# Substitutions in a minibinder against a transcriptional regulatory protein

Our target was a transcriptional regulatory protein from Alphaproteobacteria.

Target sequence: MARESKSRWKSGPPRTRDQLQTYIPYLFNRLANRWNLDQNRDLSEHGVNNVVFRTLSVLFIYKTLTVNEIAVLAVTEQSTASRMVESMVTSGLVKREIAEEDQRRRVVGLTPDGEALLRKIWPVMANNYDKLIEGIAPDDIEVCARVLAKMVENIRQNQI

Starting binder sequence: SELSDEDFDYLGELFRQAIAAAEAGDEDRALEIIKEARDYVPKSKNPKLARRFYRFLMYVYGLFMSQ

Modelled complex:
Amino acid sequence: MARESKSRWKSGPPRTRDQLQTYIPYLFNRLANRWNLDQNRDLSEHGVNNVVFRTLSVLFIYKTLTVNEIAVLAVTEQSTASRMVESMVTSGLVKREIAEEDQRRRVVGLTPDGEALLRKIWPVMANNYDKLIEGIAPDDIEVCARVLAKMVENIRQNQI
Amino acid sequence: SELSDEDFDYLGELFRQAIAAAEAGDEDRALEIIKEARDYVPKSKNPKLARRFYRFLMYVYGLFMSQ
């Protein structure tokens, strides 16, 4: 509050294209919208969307996960994750199993078709990430990530 | 071109081990494994594709670490 001069550059929202290009809320909304649009468009050529892609990706690394764990790692709601997993089982991308370490634990794992699909589509994310960071020095990416993480931390308590 | 099956499987396995180490609370071991994967990239059959796959695997690792 004492220095209020910096935070008091408030004359209203940006009104020109040049002002928008430096307005942080515009930038992250633009990035998120464009990232999701491009990812879903490119993935749709393979019959998948971002949520299915994230599910394949985490199953590739974890080997097996429960539906609850999938909901946390790849989607937000358990009912959505349950319906998605059912669809993926029907499509032959995943299968339900009983965990080796606990016969009461119901898990989901990739089928060979699911891994083959991930092997084809992982470049979609990599290509879009390469475009995102093109021409940016690695040190600047590191600073950007640190700043964004701090912004996320600043608002996280309001969402619990 | 496509990432070789050897590079896909090797880098994938390293990241599985990194997640397993992180789950066990051995963060130093997880970081060592990720560094091993990074150092492998220039030695791989196709370093350009391997770097892109390494970055994809870092993204998936980030999903895990955001728990």

Every structure and binding effect I describe was predicted by computation rather than measured.

## Trial 1: E23D/R52K/F53N

Carrying E23D/R52K/F53N, the binder was predicted to bind far worse than the starting design. Originally, its E23 lay against target Y62, and its F53 against target F60 and W122. Binder R52 made a hydrogen bond to target N127 and a salt bridge to D130. The variant could not be placed reliably on the target, so I couldn't tell which substitution did the damage.

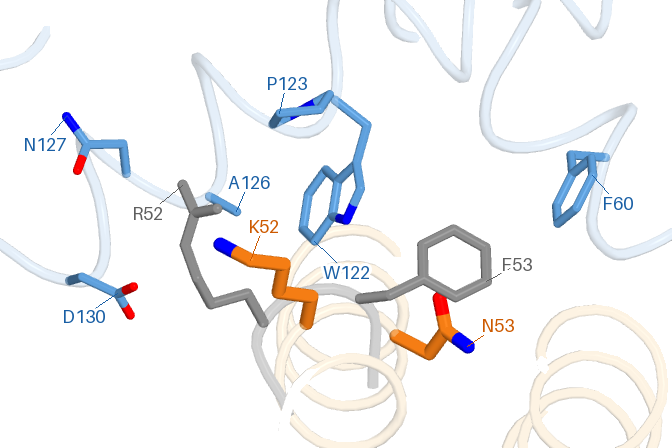
R52K/F53N near target F60, W122, N127 and D130, with old side chains in gray, new ones in orange and target residues in blue. Here and below, any dashes link polar atoms that lie close in one sampled model; the description keeps to bonds found in a majority of the models.

## Trial 2: D9M/R52N/F53D

The predicted affinity of the D9M/R52N/F53D variant, set against the starting design, came out far behind. D9M removed the charge that had paired with target R119, while the binder's third helix again gave up both R52 and F53. No dependable binding arrangement emerged. Those shared positions looked suspicious, although neither trial isolated them.

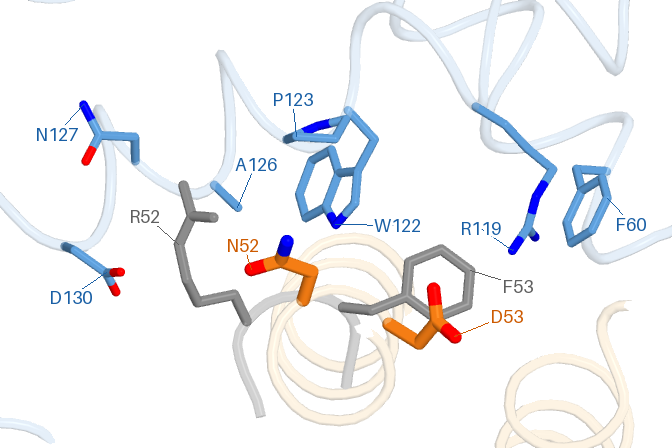
R52N/F53D with target F60, W122, N127 and D130.

## Trial 3: F8W

For F8W, computed binding to the target was far higher. On the binder's first helix, phenylalanine had touched target F60 and R119. Tryptophan kept those contacts, reached L118 and E115, and hydrogen-bonded to E115. Nearby, target R119 traded its salt bridge with binder D9 for backbone hydrogen bonds with binder L3 and S4.

My reading was that the larger ring filled this site better while offering an NH donor, which phenylalanine lacks. F8W was carried forward.

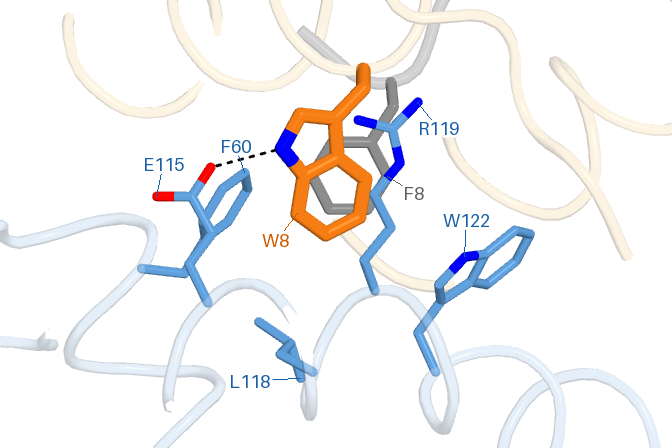
F8W among target F60, E115, L118, R119 and W122.

## Trial 4: L63M

The way I saw it, L63M was a non-event for predicted binding. Late in the binder's third helix, leucine had rested against target R54 and V58, and methionine kept only R54. The position seemed to accept either of these similarly sized hydrophobic side chains. The best design so far kept its leucine.

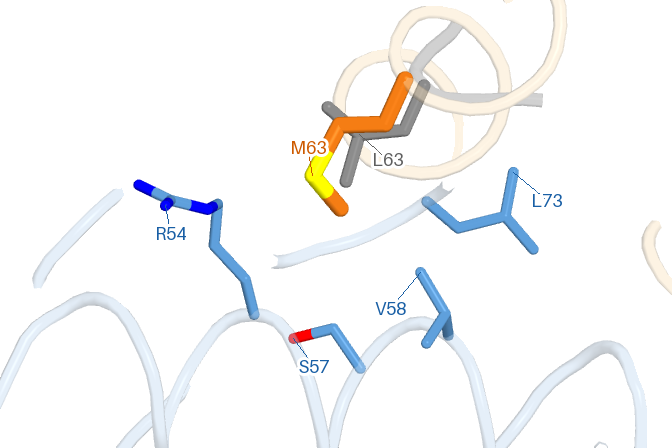
L63M beside target R54, S57, V58 and L73.

## Trial 5: R52F

With R52F, the binder was expected to bind far worse than the best design so far. Arginine had done double duty, laying its long side chain along target W122 and A126 while its charged tip engaged N127 and D130. Phenylalanine preserved that packing and added target M125 and Y129, but lost the hydrogen bond and salt bridge. Contacts shifted elsewhere too. Extra nonpolar contact apparently could not replace those polar links, and R52 stayed.

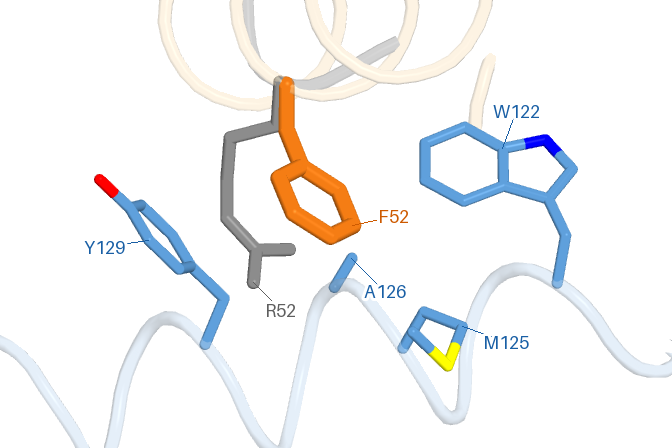
R52F with target W122, M125, A126 and Y129, the old binder overlaid on the new pose.

## Trial 6: F15V

Set against the best design so far, the F15V variant came out behind in modelled affinity. Both side chains touched target I61 from the first helix, and the only contact lost was elsewhere, between binder L63 and target V58. The contacts therefore explained little. Perhaps the smaller valine filled the space less well or suited the helix less. F15 was retained.

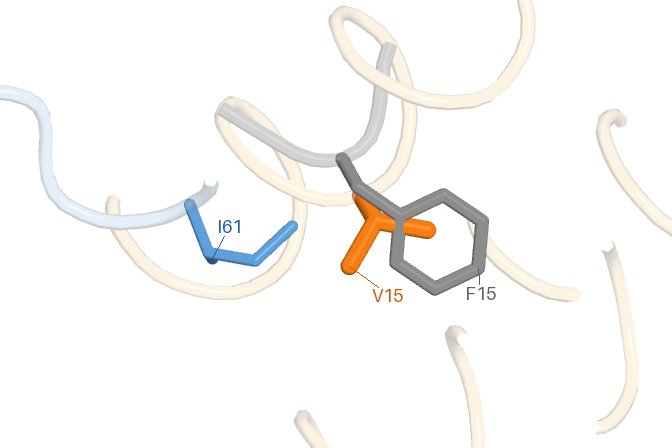
F15V next to target I61.

## Trial 7: F64I

For F64I, predicted binding was higher. Near the end of the third helix, phenylalanine had contacted only target Y62, whereas isoleucine met V58, I61, Y62 and L73. Binder E23 also gained a hydrogen bond to target Y62, although binder V60 lost touch with target V58 and I61. A compact, branched side chain seemed to fit this hydrophobic patch better than a flat ring. F64I joined F8W in the best design so far.

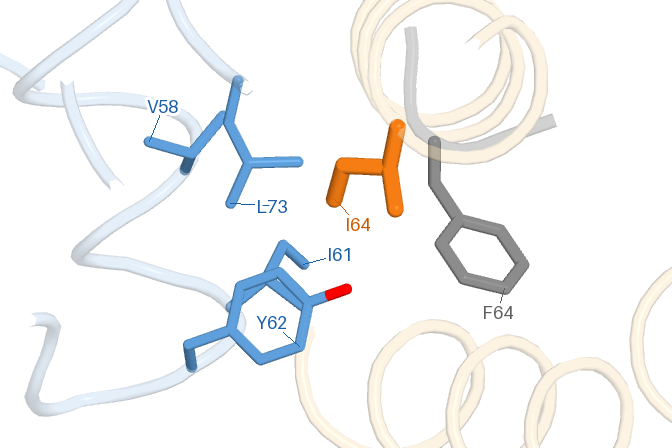
F64I among target V58, I61, Y62 and L73.

## Trial 8: W8Y/F53W/Q67V

As I read the prediction, W8Y/F53W/Q67V was a large loss for binding. Binder Y8 still hydrogen-bonded to target E115 but no longer reached L118. Binder W53 added target F60 to the existing W122 contact, and the terminal V67 kept target V72 while losing L73. Poorer filling at position 8 was plausible, but I couldn't separate it from the other changes. None was kept.

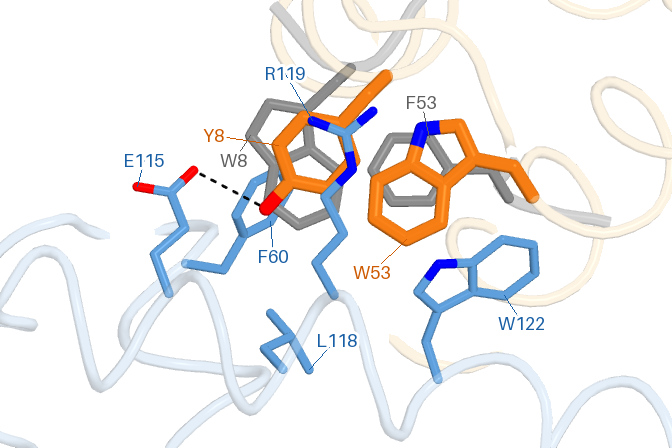
W8Y/F53W with target F60, E115, L118, R119 and W122.

## Trial 9: V60Y

Carrying V60Y, the binder was computed to bind worse than the best design so far. From the third helix, valine had touched just target S57. Tyrosine also reached R54, V58, I61 and M125, but binder L63 lost target R54 and binder I64 lost target V58. I suspected that the big ring won its contacts by crowding its neighbours. Valine stayed.

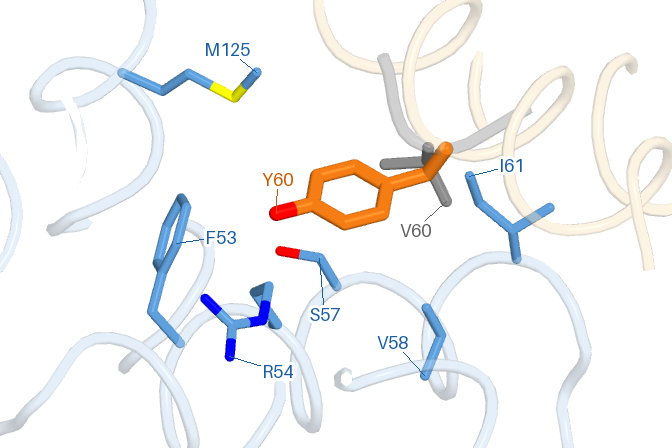
V60Y amid target R54, S57, V58, I61 and M125.

## Trial 10: F53K

The expected affinity of the F53K variant fell far behind that of the best design so far. Binder F53 had leaned on target W122, and with lysine there was no trustworthy model of the complex. This time the position had changed alone. Putting a charge in place of a ring beside the target's aromatic surface probably disrupted essential packing, and losing that ring may also have hurt in the first two trials. Phenylalanine remained.

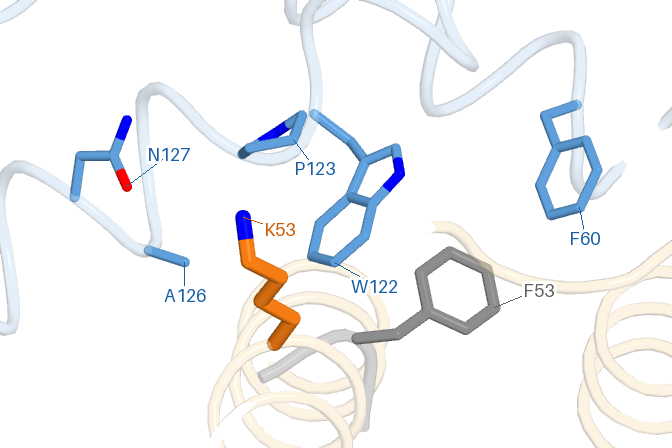
F53K near target F60, W122 and A126, the variant overlaid on the earlier design's pose.

## Trial 11: G12S

For G12S, modelled binding held steady. Glycine in the first helix had only grazed target F60, and serine made fuller contact with it. Meanwhile, binder W8 exchanged its packing against target E115 for packing against W122. There seemed to be room for a small side chain without any clear reward, and G12S was left behind.

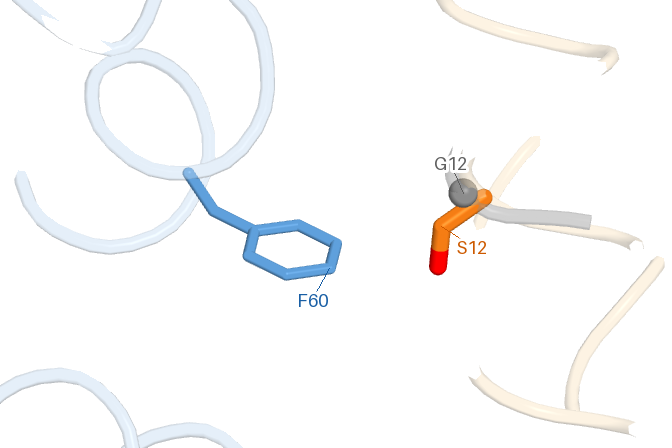
G12S beside target F60.

## Trial 12: I19V/L49I/L63M

To my eye, I19V/L49I/L63M was a gain for predicted binding. Yet each position kept its partners: binder 19 met target I61 and Y62, binder 49 met target W122, and binder 63 met target R54. Subtler changes of shape may have mattered, but the contacts gave no explanation. L63M alone had been neutral in an earlier background, and I couldn't credit any single substitution. All three were carried forward.

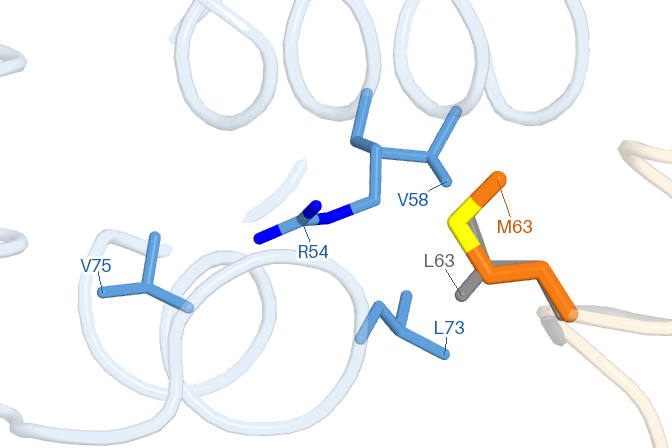
L63M with target R54, V58, L73 and V75.

## Trial 13: L3I

With L3I, the binder was predicted to bind much like the best design so far. In the binder's opening loop, isoleucine preserved the backbone hydrogen bond with target R119 and the contact with W122, and added packing against R119. Farther away, binder F56 lost target S57 and binder I64 lost target L73. Either isomer seemed adequate here, and leucine stayed.

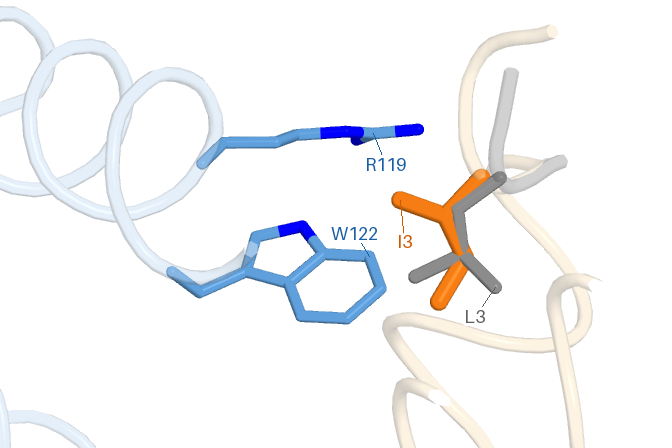
L3I next to target R119 and W122.

## Trial 14: W8F/M63L/M65L

In computed affinity, the W8F/M63L/M65L variant came out far behind the best design so far. Back at phenylalanine, position 8 lost target L118 and E115, and binder L3 lost its backbone hydrogen bond with target R119. Binder position 63 still touched target R54, while position 65 had no consistent target contact either way. Since this largely reversed the changes seen with F8W alone, W8F was my main suspect. The set was dropped.

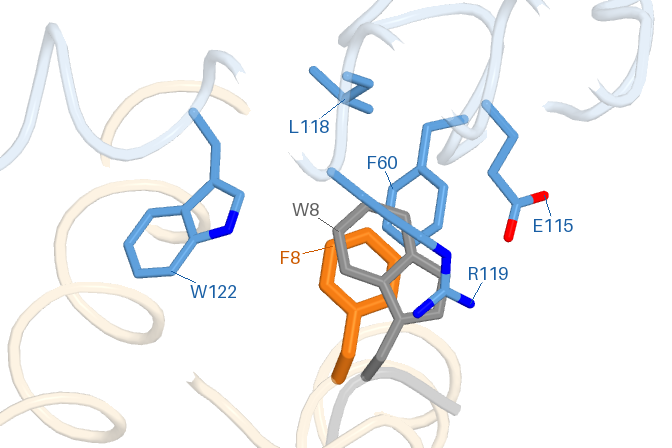
W8F among target F60, E115, L118, R119 and W122.

## Trial 15: E23R/F53Y/R55E

For E23R/F53Y/R55E, expected binding was lower. Binder R23 still lay against target Y62, but without glutamate's hydrogen bond. Binder Y53 kept target W122 but lost F60, which phenylalanine touched in the best design so far. R55E broke the salt bridge to target D130 and left an acid only brushing M125 and Y129. Any of these losses could have contributed, and none of the substitutions was kept.

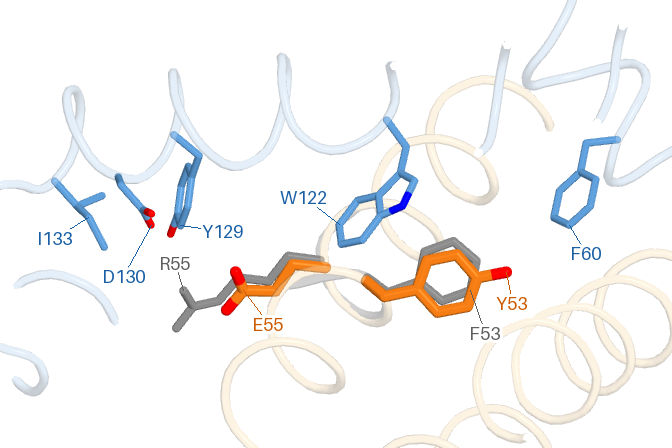
F53Y/R55E with target F60, W122, Y129 and D130.

## Trial 16: R16E

I read R16E as making no real difference to predicted binding. Arginine in the first helix had hydrogen-bonded to the backbone of target F60, but sat close to the positive K63. Glutamate lost F60, kept target I61 and K63, and removed the like-charge pairing. Binder Y59 also gained a hydrogen bond to target Q39. These effects may have cancelled, and R16 remained.

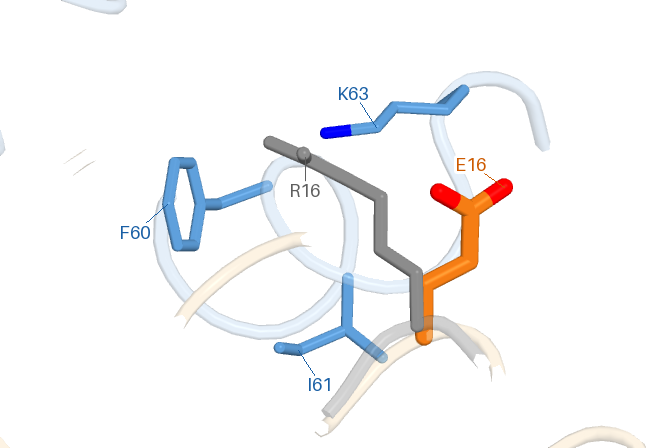
R16E beside target F60, I61 and K63.

## Trial 17: L3D/R55V/M63I

Carrying L3D/R55V/M63I, the binder was modelled as binding worse than the best design so far. Aspartate lost leucine's hold on target R119 and W122. Binder V55 touched target M125 and Y129 but could not pair with D130, while binder I63 kept target R54. As in trial 15, losing the R55 salt bridge accompanied a setback, though again alongside other changes. This set was not kept.

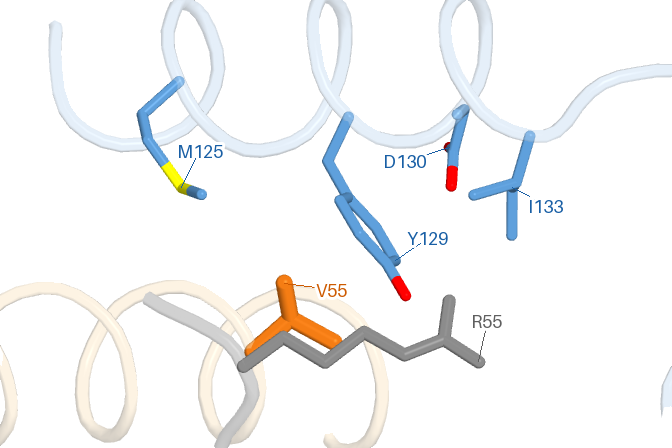
R55V near target M125, Y129, D130 and I133.

## The design with F8W/I19V/L49I/L63M/F64I

The best design overall came from trial 12 and carried F8W/I19V/L49I/L63M/F64I. It was predicted to bind far better than the start, and its interface was modelled with confidence.

Final binder sequence: SELSDEDWDYLGELFRQAVAAAEAGDEDRALEIIKEARDYVPKSKNPKIARRFYRFLMYVYGMIMSQ

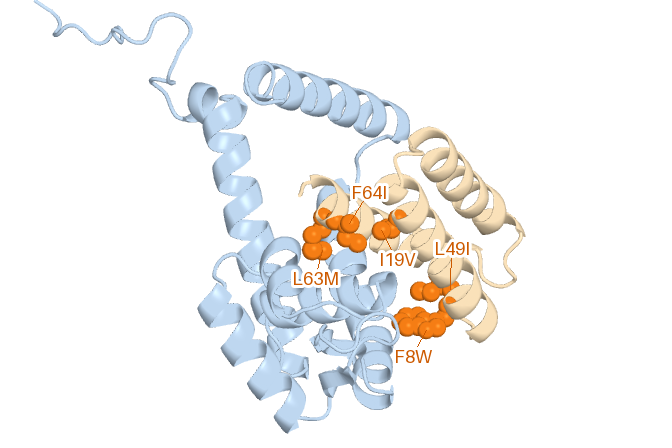
The whole final complex, with the target in pale blue, the binder in pale orange and side chains that differ from the start as orange spheres.

So what did this target want? On the binder's first helix, the predictions favored tryptophan at position 8, spanning target F60, L118 and R119 and hydrogen-bonding to E115. On the third helix, they favored arginine at 52 for target N127 and D130, phenylalanine at 53 against target F60 and W122, and isoleucine at 64 in the patch around target V58 and Y62. Support for binder R55, and for V19, I49 and M63 together, came only from combined substitutions.

The predictions tolerated the single changes tried at binder positions 3, 12, 16 and 63. They argued against a charge at 53, a nonpolar ring at 52, shrinking 15 to valine and enlarging 60 to tyrosine. At 52 and 60, touching more of the target was not enough: the favored side chains were those that preserved the polar links and appeared to leave their neighbours room.